Q: The target is a thiol-disulfide oxidoreductase from Candidatus Kaiserbacteria.

Target sequence: MDSRQSKLYFDDTCKVCSVAAERAQKMSGVQLHGVANDTESGFSHEHLMKEIHLVDSDGSVHKGADAVIELLARSRGWKWFAPVLRLPGVHSLAVAFYRFVAKHRHLP

Starting minibinder: QPFLSPAEEARAKRIFARFALLFVNFLDEDDDDDDEELRRDIDRFRRRMEEGGPEGAEDAFADFLRRFQ

Co-folded model of the target and the binder:
Amino acid sequence: MDSRQSKLYFDDTCKVCSVAAERAQKMSGVQLHGVANDTESGFSHEHLMKEIHLVDSDGSVHKGADAVIELLARSRGWKWFAPVLRLPGVHSLAVAFYRFVAKHRHLP
Amino acid sequence: QPFLSPAEEARAKRIFARFALLFVNFLDEDDDDDDEELRRDIDRFRRRMEEGGPEGAEDAFADFLRRFQ
Repeated sequence: MDSRQSKLYFDDTCKVCSVAAERAQKMSGVQLHGVANDTESGFSHEHLMKEIHLVDSDGSVHKGADAVIELLARSRGWKWFAPVLRLPGVHSLAVAFYRFVAKHRHLP
Repeated sequence: QPFLSPAEEARAKRIFARFALLFVNFLDEDDDDDDEELRRDIDRFRRRMEEGGPEGAEDAFADFLRRFQ
């Protein structure tokens, strides 16, 4: 999979989201697409603001924690975490952690 | 799961702390000195984790996310 043709949609109004996306780009090569002004993806703004979307050139879509796992699998120095995070039980914990971050990234 | 035993709760806090530290390490992966505020926030979070351990991890990480916005 050539990650440089994959698109990562993320909340570009959130600084922690933007820094994490930038790190993911540097390590995996995915293209960054901020969602504040997205009109071309075909995804609703509400869904894009709720969680990240990783869209591969073949049309596959990964969201939230699953998108994170795919990004790690394609990243220098982090790819070994992806198989671990896919283990039953561990995956559920990763989903819960993602939701914690998503909940707290917009608090005043 | 509305209730956890004390042992299960302690384990959950340790697991959360590990995820939080991995997340912060991921943010700190690039040795970019141009973002000194981020580095100070990461250092503050790491210091709070060293002082409070897993018991304080949820609060420390929530504070990190709020300050980092």

All structures and binding outcomes here are computed, with no measurements behind them.

The first variant carries p.Phe16Val and p.Glu37Val. In the binder, Phe16 on helix 1 rests against target Phe97 and Phe100, while Glu37 on helix 2 grazes target Lys15. Does the pair improve recognition of the target?

A: No, predicted recognition worsens greatly, so the starting design remains the incumbent, the best so far. Val16 only brushes target Phe97, Val37 has no steady contact, and binder Leu65 loses target Phe100. Lost aromatic packing is the likely cause, though neither substitution is isolated.

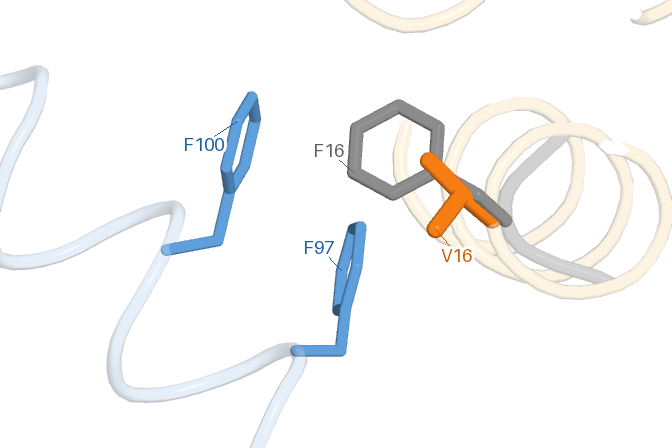
The binder's p.Phe16Val beside target Phe97 and Phe100, with the old side chain gray, the new one orange and target residues blue. These views use one predicted model apiece and draw its polar contacts as dashes; the text follows the consensus of the predictions, so the two can differ.

Q: Binder Ile15 lies against target Leu93, next to Phe16 and its aromatic partners. Would a variant with p.Ile15Met and p.Phe16Ser lose grip?

A: Yes, its predicted grip loosens sharply. Met15 keeps the contact with target Leu93, but Ser16 scarcely reaches target Phe97. A small polar side chain probably cannot cover this greasy patch.

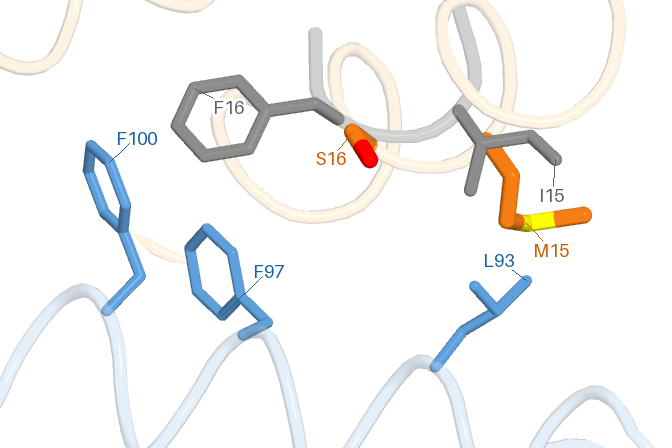
The p.Ile15Met and p.Phe16Ser substitutions with target Leu93, Phe97 and Phe100.

Q: On binder helix 3, Leu65 meets target Phe100, Val101 and His104. The terminal Gln69 touches target Arg105 and His106 and hydrogen-bonds to the Leu107 backbone. Is p.Leu65Phe with p.Gln69Phe better or worse than the incumbent?

A: Far worse in predicted binding. The variant cannot be placed reliably on the target, so its contacts offer no explanation.

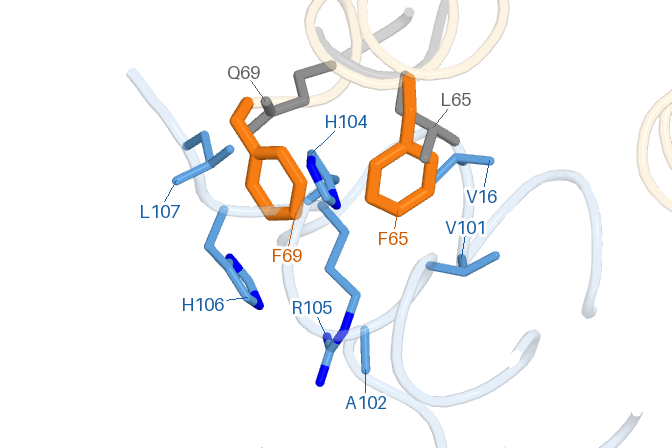
The p.Leu65Phe and p.Gln69Phe variant laid onto the earlier design's pose, near target Val101, His104, Arg105 and Leu107.

Q: Binder Glu9 on helix 1 has no steady target contact, whereas Phe61 on helix 3 meets target Phe97, Phe100 and Val101. What do p.Glu9Arg and p.Phe61Met do to affinity?

A: They raise predicted affinity, and this variant becomes the incumbent. Arg9 also lacks a partner, and Met61 rests on target Phe100. Binder Leu65 gains target Val16, while Gln69 hydrogen-bonds to the target's His104 backbone. Flexible methionine may let helix 3 settle better, but the credit belongs to the pair.

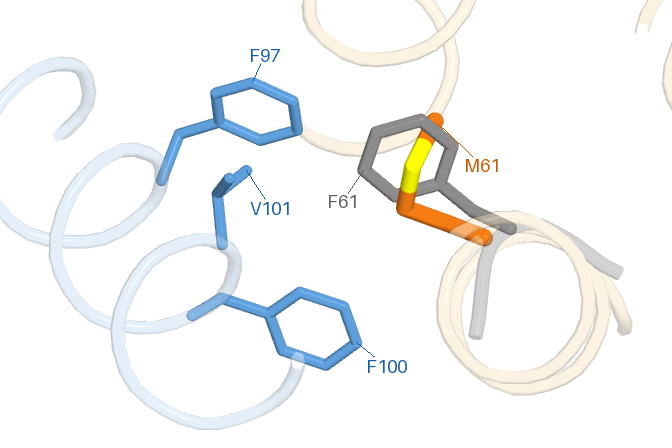
The p.Phe61Met substitution beside target Phe97, Phe100 and Val101.

Q: On binder helix 1, Phe19 contacts target Leu85, Leu93, Ala94 and Phe97. Binder Leu27 meets target Val19 and Ala20, with a backbone hydrogen bond to Arg23. Do p.Phe19Pro and p.Leu27Phe improve recognition?

A: No, modelled recognition is much poorer, and no dependable binding arrangement emerges. Proline may disrupt the helix and phenylalanine may crowd its site, but their effects cannot be separated here.

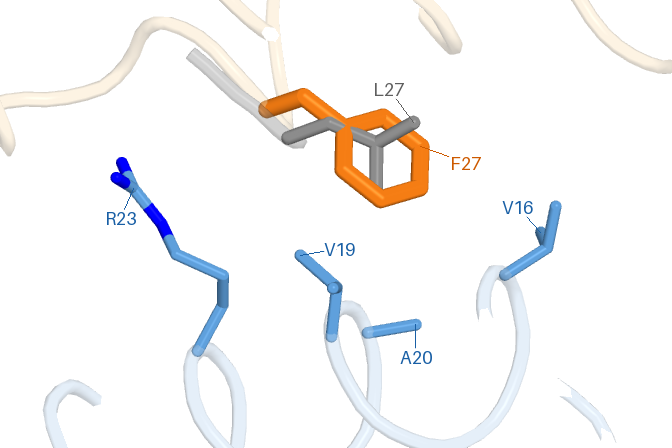
The p.Leu27Phe substitution with target Val16, Val19, Ala20 and Arg23.

Q: The incumbent's Glu37 grazes target Lys15, and its Met61 sits on target Phe100. Would p.Glu37Asp with p.Met61Tyr cost it grip?

A: Yes, a great deal in the prediction, and its placement becomes uncertain. Position 61 may prefer a flexible chain to a rigid ring, although the shorter acid could also matter.

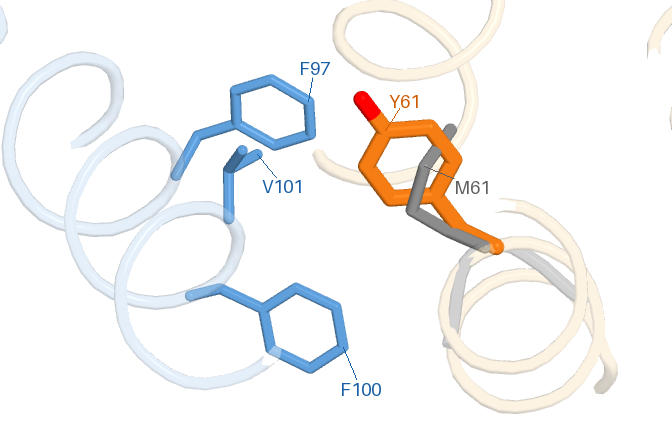
The p.Met61Tyr substitution near target Phe97, Phe100 and Val101.

Q: Asp35, in a binder loop, forms a salt bridge with target Lys15. If I order p.Asp35Gln, should I expect better or worse binding?

A: Neither; predicted binding is about the same, so Asp35 stays. Gln35 has no lasting target contact, which suggests the bridge contributes little, as is common for charge pairs exposed to water.

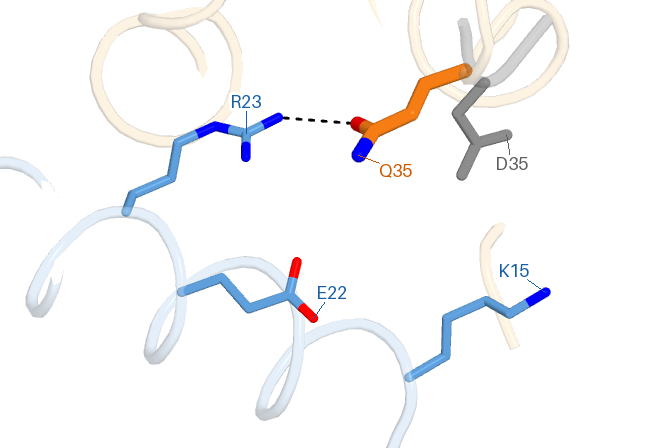
The p.Asp35Gln substitution with target Lys15, Glu22 and Arg23.

Q: Binder Leu27 lies against target Val19 and Ala20. What does p.Leu27Thr alone do to affinity?

A: It lowers predicted affinity steeply, leaving no trustworthy model of the complex. Threonine is shorter, more polar and less suited to a helix, so it plausibly fails to cover these hydrophobic residues.

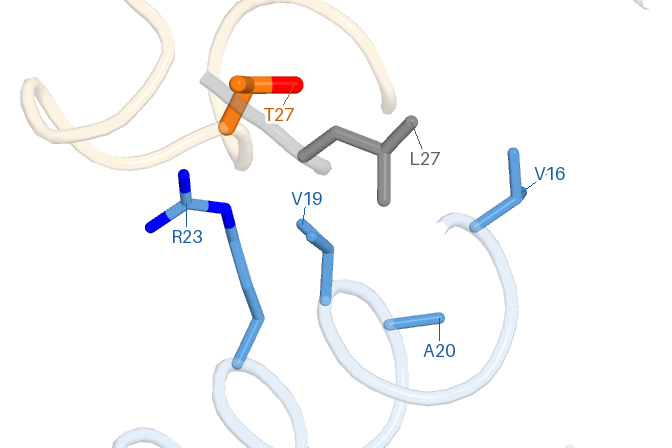
The p.Leu27Thr substitution beside target Val16, Val19, Ala20 and Arg23.

Q: Glu29, at the end of binder helix 1, leans on target Met27. Does p.Glu29Ser improve recognition?

A: No, predicted recognition is essentially unaffected, and the incumbent stands. Ser29 skims target Arg23, Met27 and Trp78. Binder Asp30 gains contact with target Lys26, and binder Asp33 with target Arg23, perhaps offsetting the lost packing.

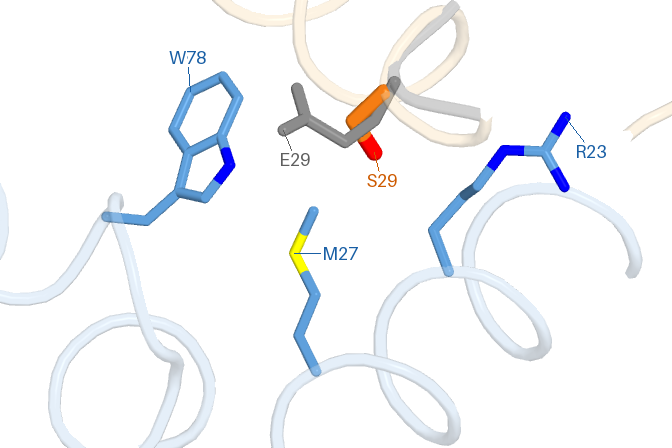
The p.Glu29Ser substitution with target Arg23, Met27 and Trp78.

Q: Would p.Glu29Asn, replacing that same neighbour of target Met27, loosen the grip?

A: No, the modelled grip stays about level, and Glu29 is retained. Asn29 lightly touches the same residues as serine, and binder Asp30 again picks up target Lys26. The position seems tolerant.

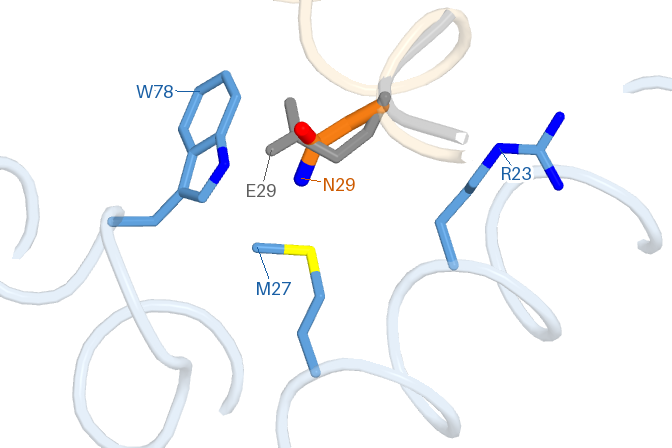
The p.Glu29Asn substitution near target Arg23, Met27 and Trp78.

Q: Suppose I order p.Phe16Ala with p.Glu29Asp, changing the ring against target Phe97 and Phe100 and the acid against target Met27. Is binding better or worse?

A: Worse; predicted binding drops heavily. Asp29 contacts target Trp78 and hydrogen-bonds to it, but Ala16 hardly reaches target Phe97. Valine, serine and alanine at binder position 16 all accompany large losses, implicating the missing ring, though each comes with another substitution.

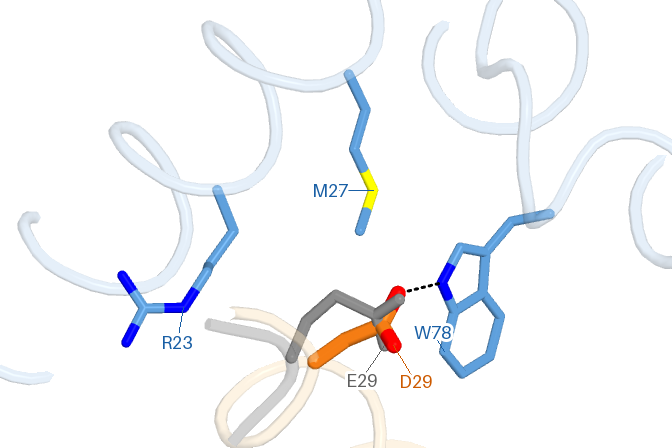
The p.Glu29Asp substitution beside target Arg23, Met27 and Trp78.

Q: Binder Leu65 now nestles among target Val16, Phe100, Val101 and His104. Binder Gln69 touches target Arg105 and bonds to the His104 backbone. What do p.Leu65Phe and p.Gln69Asn do to affinity?

A: They lower it, by the prediction. Phe65 keeps leucine's partners, while Asn69 loses the hydrogen bond and only grazes target His104 and Arg105. The shorter amide probably falls short, and the ring may also fit less well.

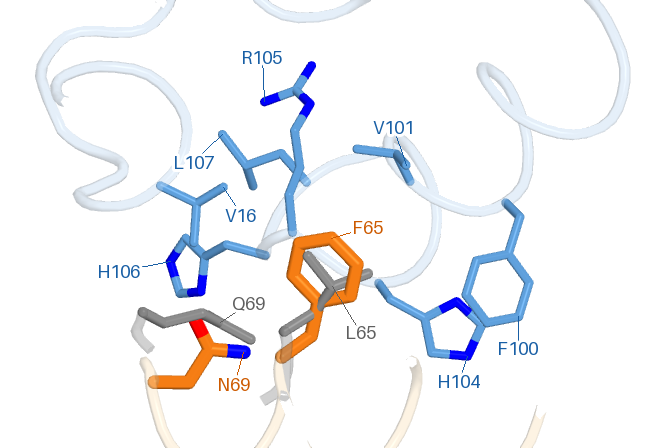
The p.Leu65Phe and p.Gln69Asn substitutions with target Val16, Phe100, His104 and Arg105.

Q: On binder helix 1, Leu22 touches target Phe81, and Leu27 covers target Val19 and Ala20. Do p.Leu22Phe and p.Leu27Trp improve recognition?

A: No, computed recognition falls a long way, with no reliable docking position. Tryptophan may be too bulky where threonine seems too small or polar, but Phe22 could share the blame.

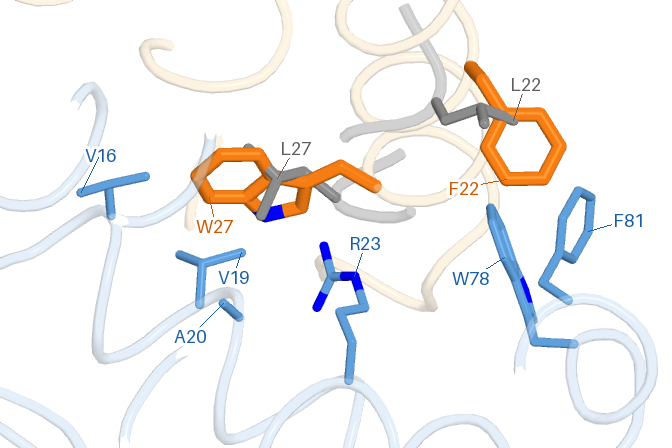
The p.Leu22Phe and p.Leu27Trp variant laid onto the earlier design's pose, near target Val19, Ala20, Trp78 and Phe81.

Q: Phe68 on binder helix 3 presses against target Lys15, Val16 and Val19. Would the p.Phe68Met variant lose grip?

A: No, its predicted grip tightens, making it the incumbent. Met68 keeps target Lys15 and Val16 but gives up Val19, and binder Asp31 gains a salt bridge with target Arg23. A slimmer, more flexible side chain may let the surrounding surfaces fit together better.

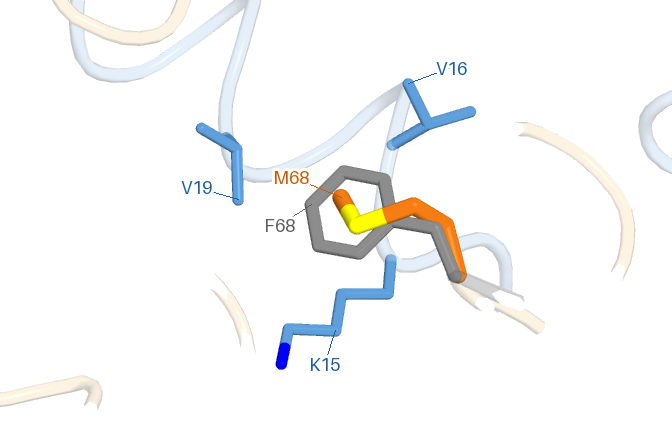
The p.Phe68Met substitution beside target Lys15, Val16 and Val19.

Q: Binder Phe19 spans target Leu85, Leu93, Ala94 and Phe97, and binder Glu29 still meets target Met27. I'm considering p.Phe19Leu with p.Glu29Ala. Does it bind better or worse?

A: Better, as predicted binding goes, and both substitutions join the incumbent. Leu19 keeps only target Leu93 and Phe97, while Ala29 brushes target Arg23, Met27 and Trp78. Binder Asp30 takes over the bridge to target Arg23 from Asp31 and also touches target Lys26; binder Phe26 loses target Ala20. Leucine and alanine both favor helices, which may help, but neither is tested alone.

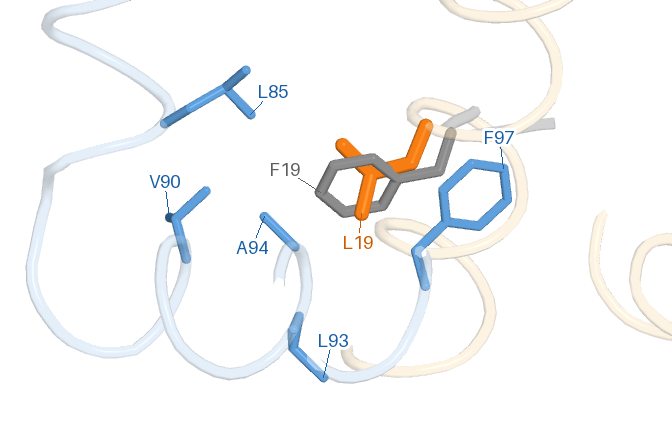
The p.Phe19Leu substitution with target Leu85, Leu93, Ala94 and Phe97.

Q: Phe23 on binder helix 1 contacts target Val16, Phe97 and Val101, and binder Leu65 shares both valines. What do p.Phe23Tyr and p.Leu65Arg do to affinity?

A: They cut predicted affinity severely, and the binding geometry is unresolved. Burying a hydroxyl or a charge in this hydrophobic area is probably costly, and either could be responsible.

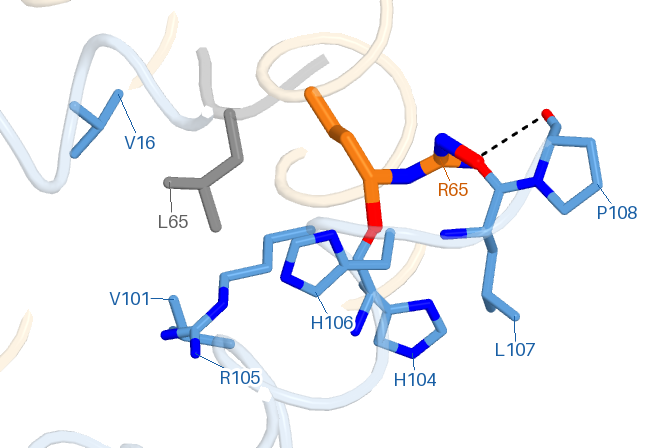
The p.Leu65Arg substitution near target Val16, Val101, His104 and Arg105.

Q: Does p.Leu65Tyr alone, replacing the leucine among target Val16, Phe100, Val101 and His104, improve recognition?

A: No, predicted recognition is far worse. Tyr65 trades target Phe100 for Arg105. Binder Phe26 regains target Ala20, but binder Glu37 loses the salt bridge it makes with target Lys15 in the incumbent. The large, polar-tipped ring apparently fits this hollow poorly.

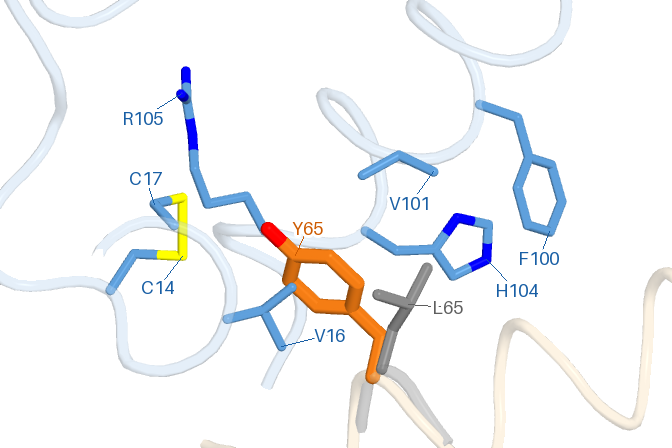
The p.Leu65Tyr substitution with target Val16, Phe100, Val101, His104 and Arg105.

Q: Would grip suffer with p.Glu37Lys and p.Leu65Phe, which replace the acid bridging to target Lys15 and the leucine in that hollow?

A: Yes, the modelled grip loosens. Phe65 retains leucine's neighbours, while Lys37 has no steady target contact. Reversing the charge removes the bridge and may explain the drop, although every variant containing Phe65 has also fared worse.

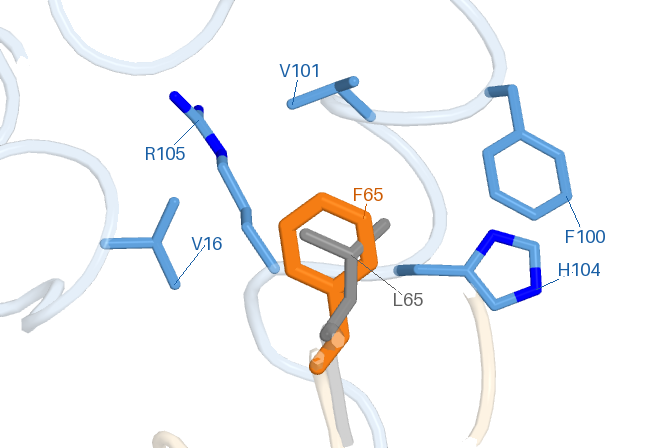
The p.Leu65Phe substitution beside target Val16, Phe100, Val101 and His104.

Q: Binder Leu19 rests on target Leu93 and Phe97. Would p.Leu19Pro be a better or worse order than the incumbent?

A: Much worse for predicted binding. Pro19 keeps both partners, and binder Phe16 even gains target Leu93 and Ala96, so the contacts do not explain the loss. Proline lacks the backbone hydrogen that a helix relies on and probably strains helix 1.

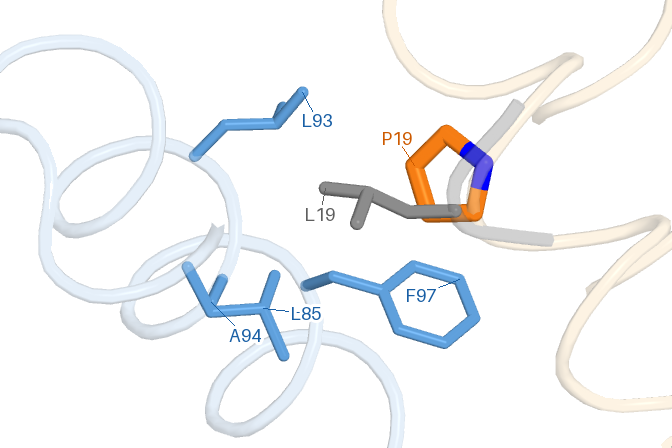
The p.Leu19Pro substitution with target Leu85, Leu93, Ala94 and Phe97.

Q: Which design is best overall?

A: The one carrying p.Glu9Arg, p.Phe19Leu, p.Glu29Ala, p.Phe61Met and p.Phe68Met. It is predicted to bind far better than the start, with a confidently modelled interface.

Final sequence: QPFLSPAERARAKRIFARLALLFVNFLDADDDDDDEELRRDIDRFRRRMEEGGPEGAEDAMADFLRRMQ

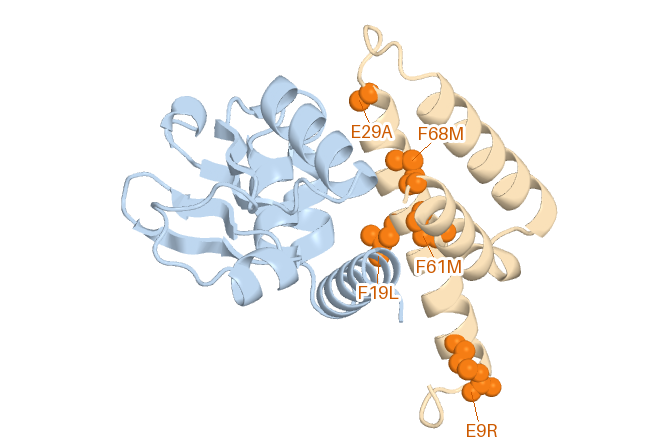
The whole final complex, with the target pale blue, the binder pale orange and side chains that differ from the start as orange spheres.

Q: What does this target want from a binder?

A: The predictions favor two helices covering its hydrophobic face, around target Val16, Val19, Leu93, Phe97, Phe100 and Val101. On binder helix 1, that means phenylalanine at 16 and 23, a helix-friendly hydrophobic residue at 19 and leucine at 27. Binder Phe26 also packs broadly, reaching target Leu72 and Trp78, though no variant tests it. On helix 3, they favor flexible methionine at 61 and 68 and leucine at 65, followed by a glutamine at 69 long enough to reach the target backbone. Several of these preferences rest on paired substitutions.

Binder acids from positions 30 to 37 complement target Lys15, Arg23 and Lys26, although the Asp35 bridge looks dispensable, and nearby position 29 accepts small residues. The predictions argue against proline at binder position 19, shrinking 16, threonine or large rings at 27, and aromatic or charged side chains at 65. Good fit appears to matter more than bulk.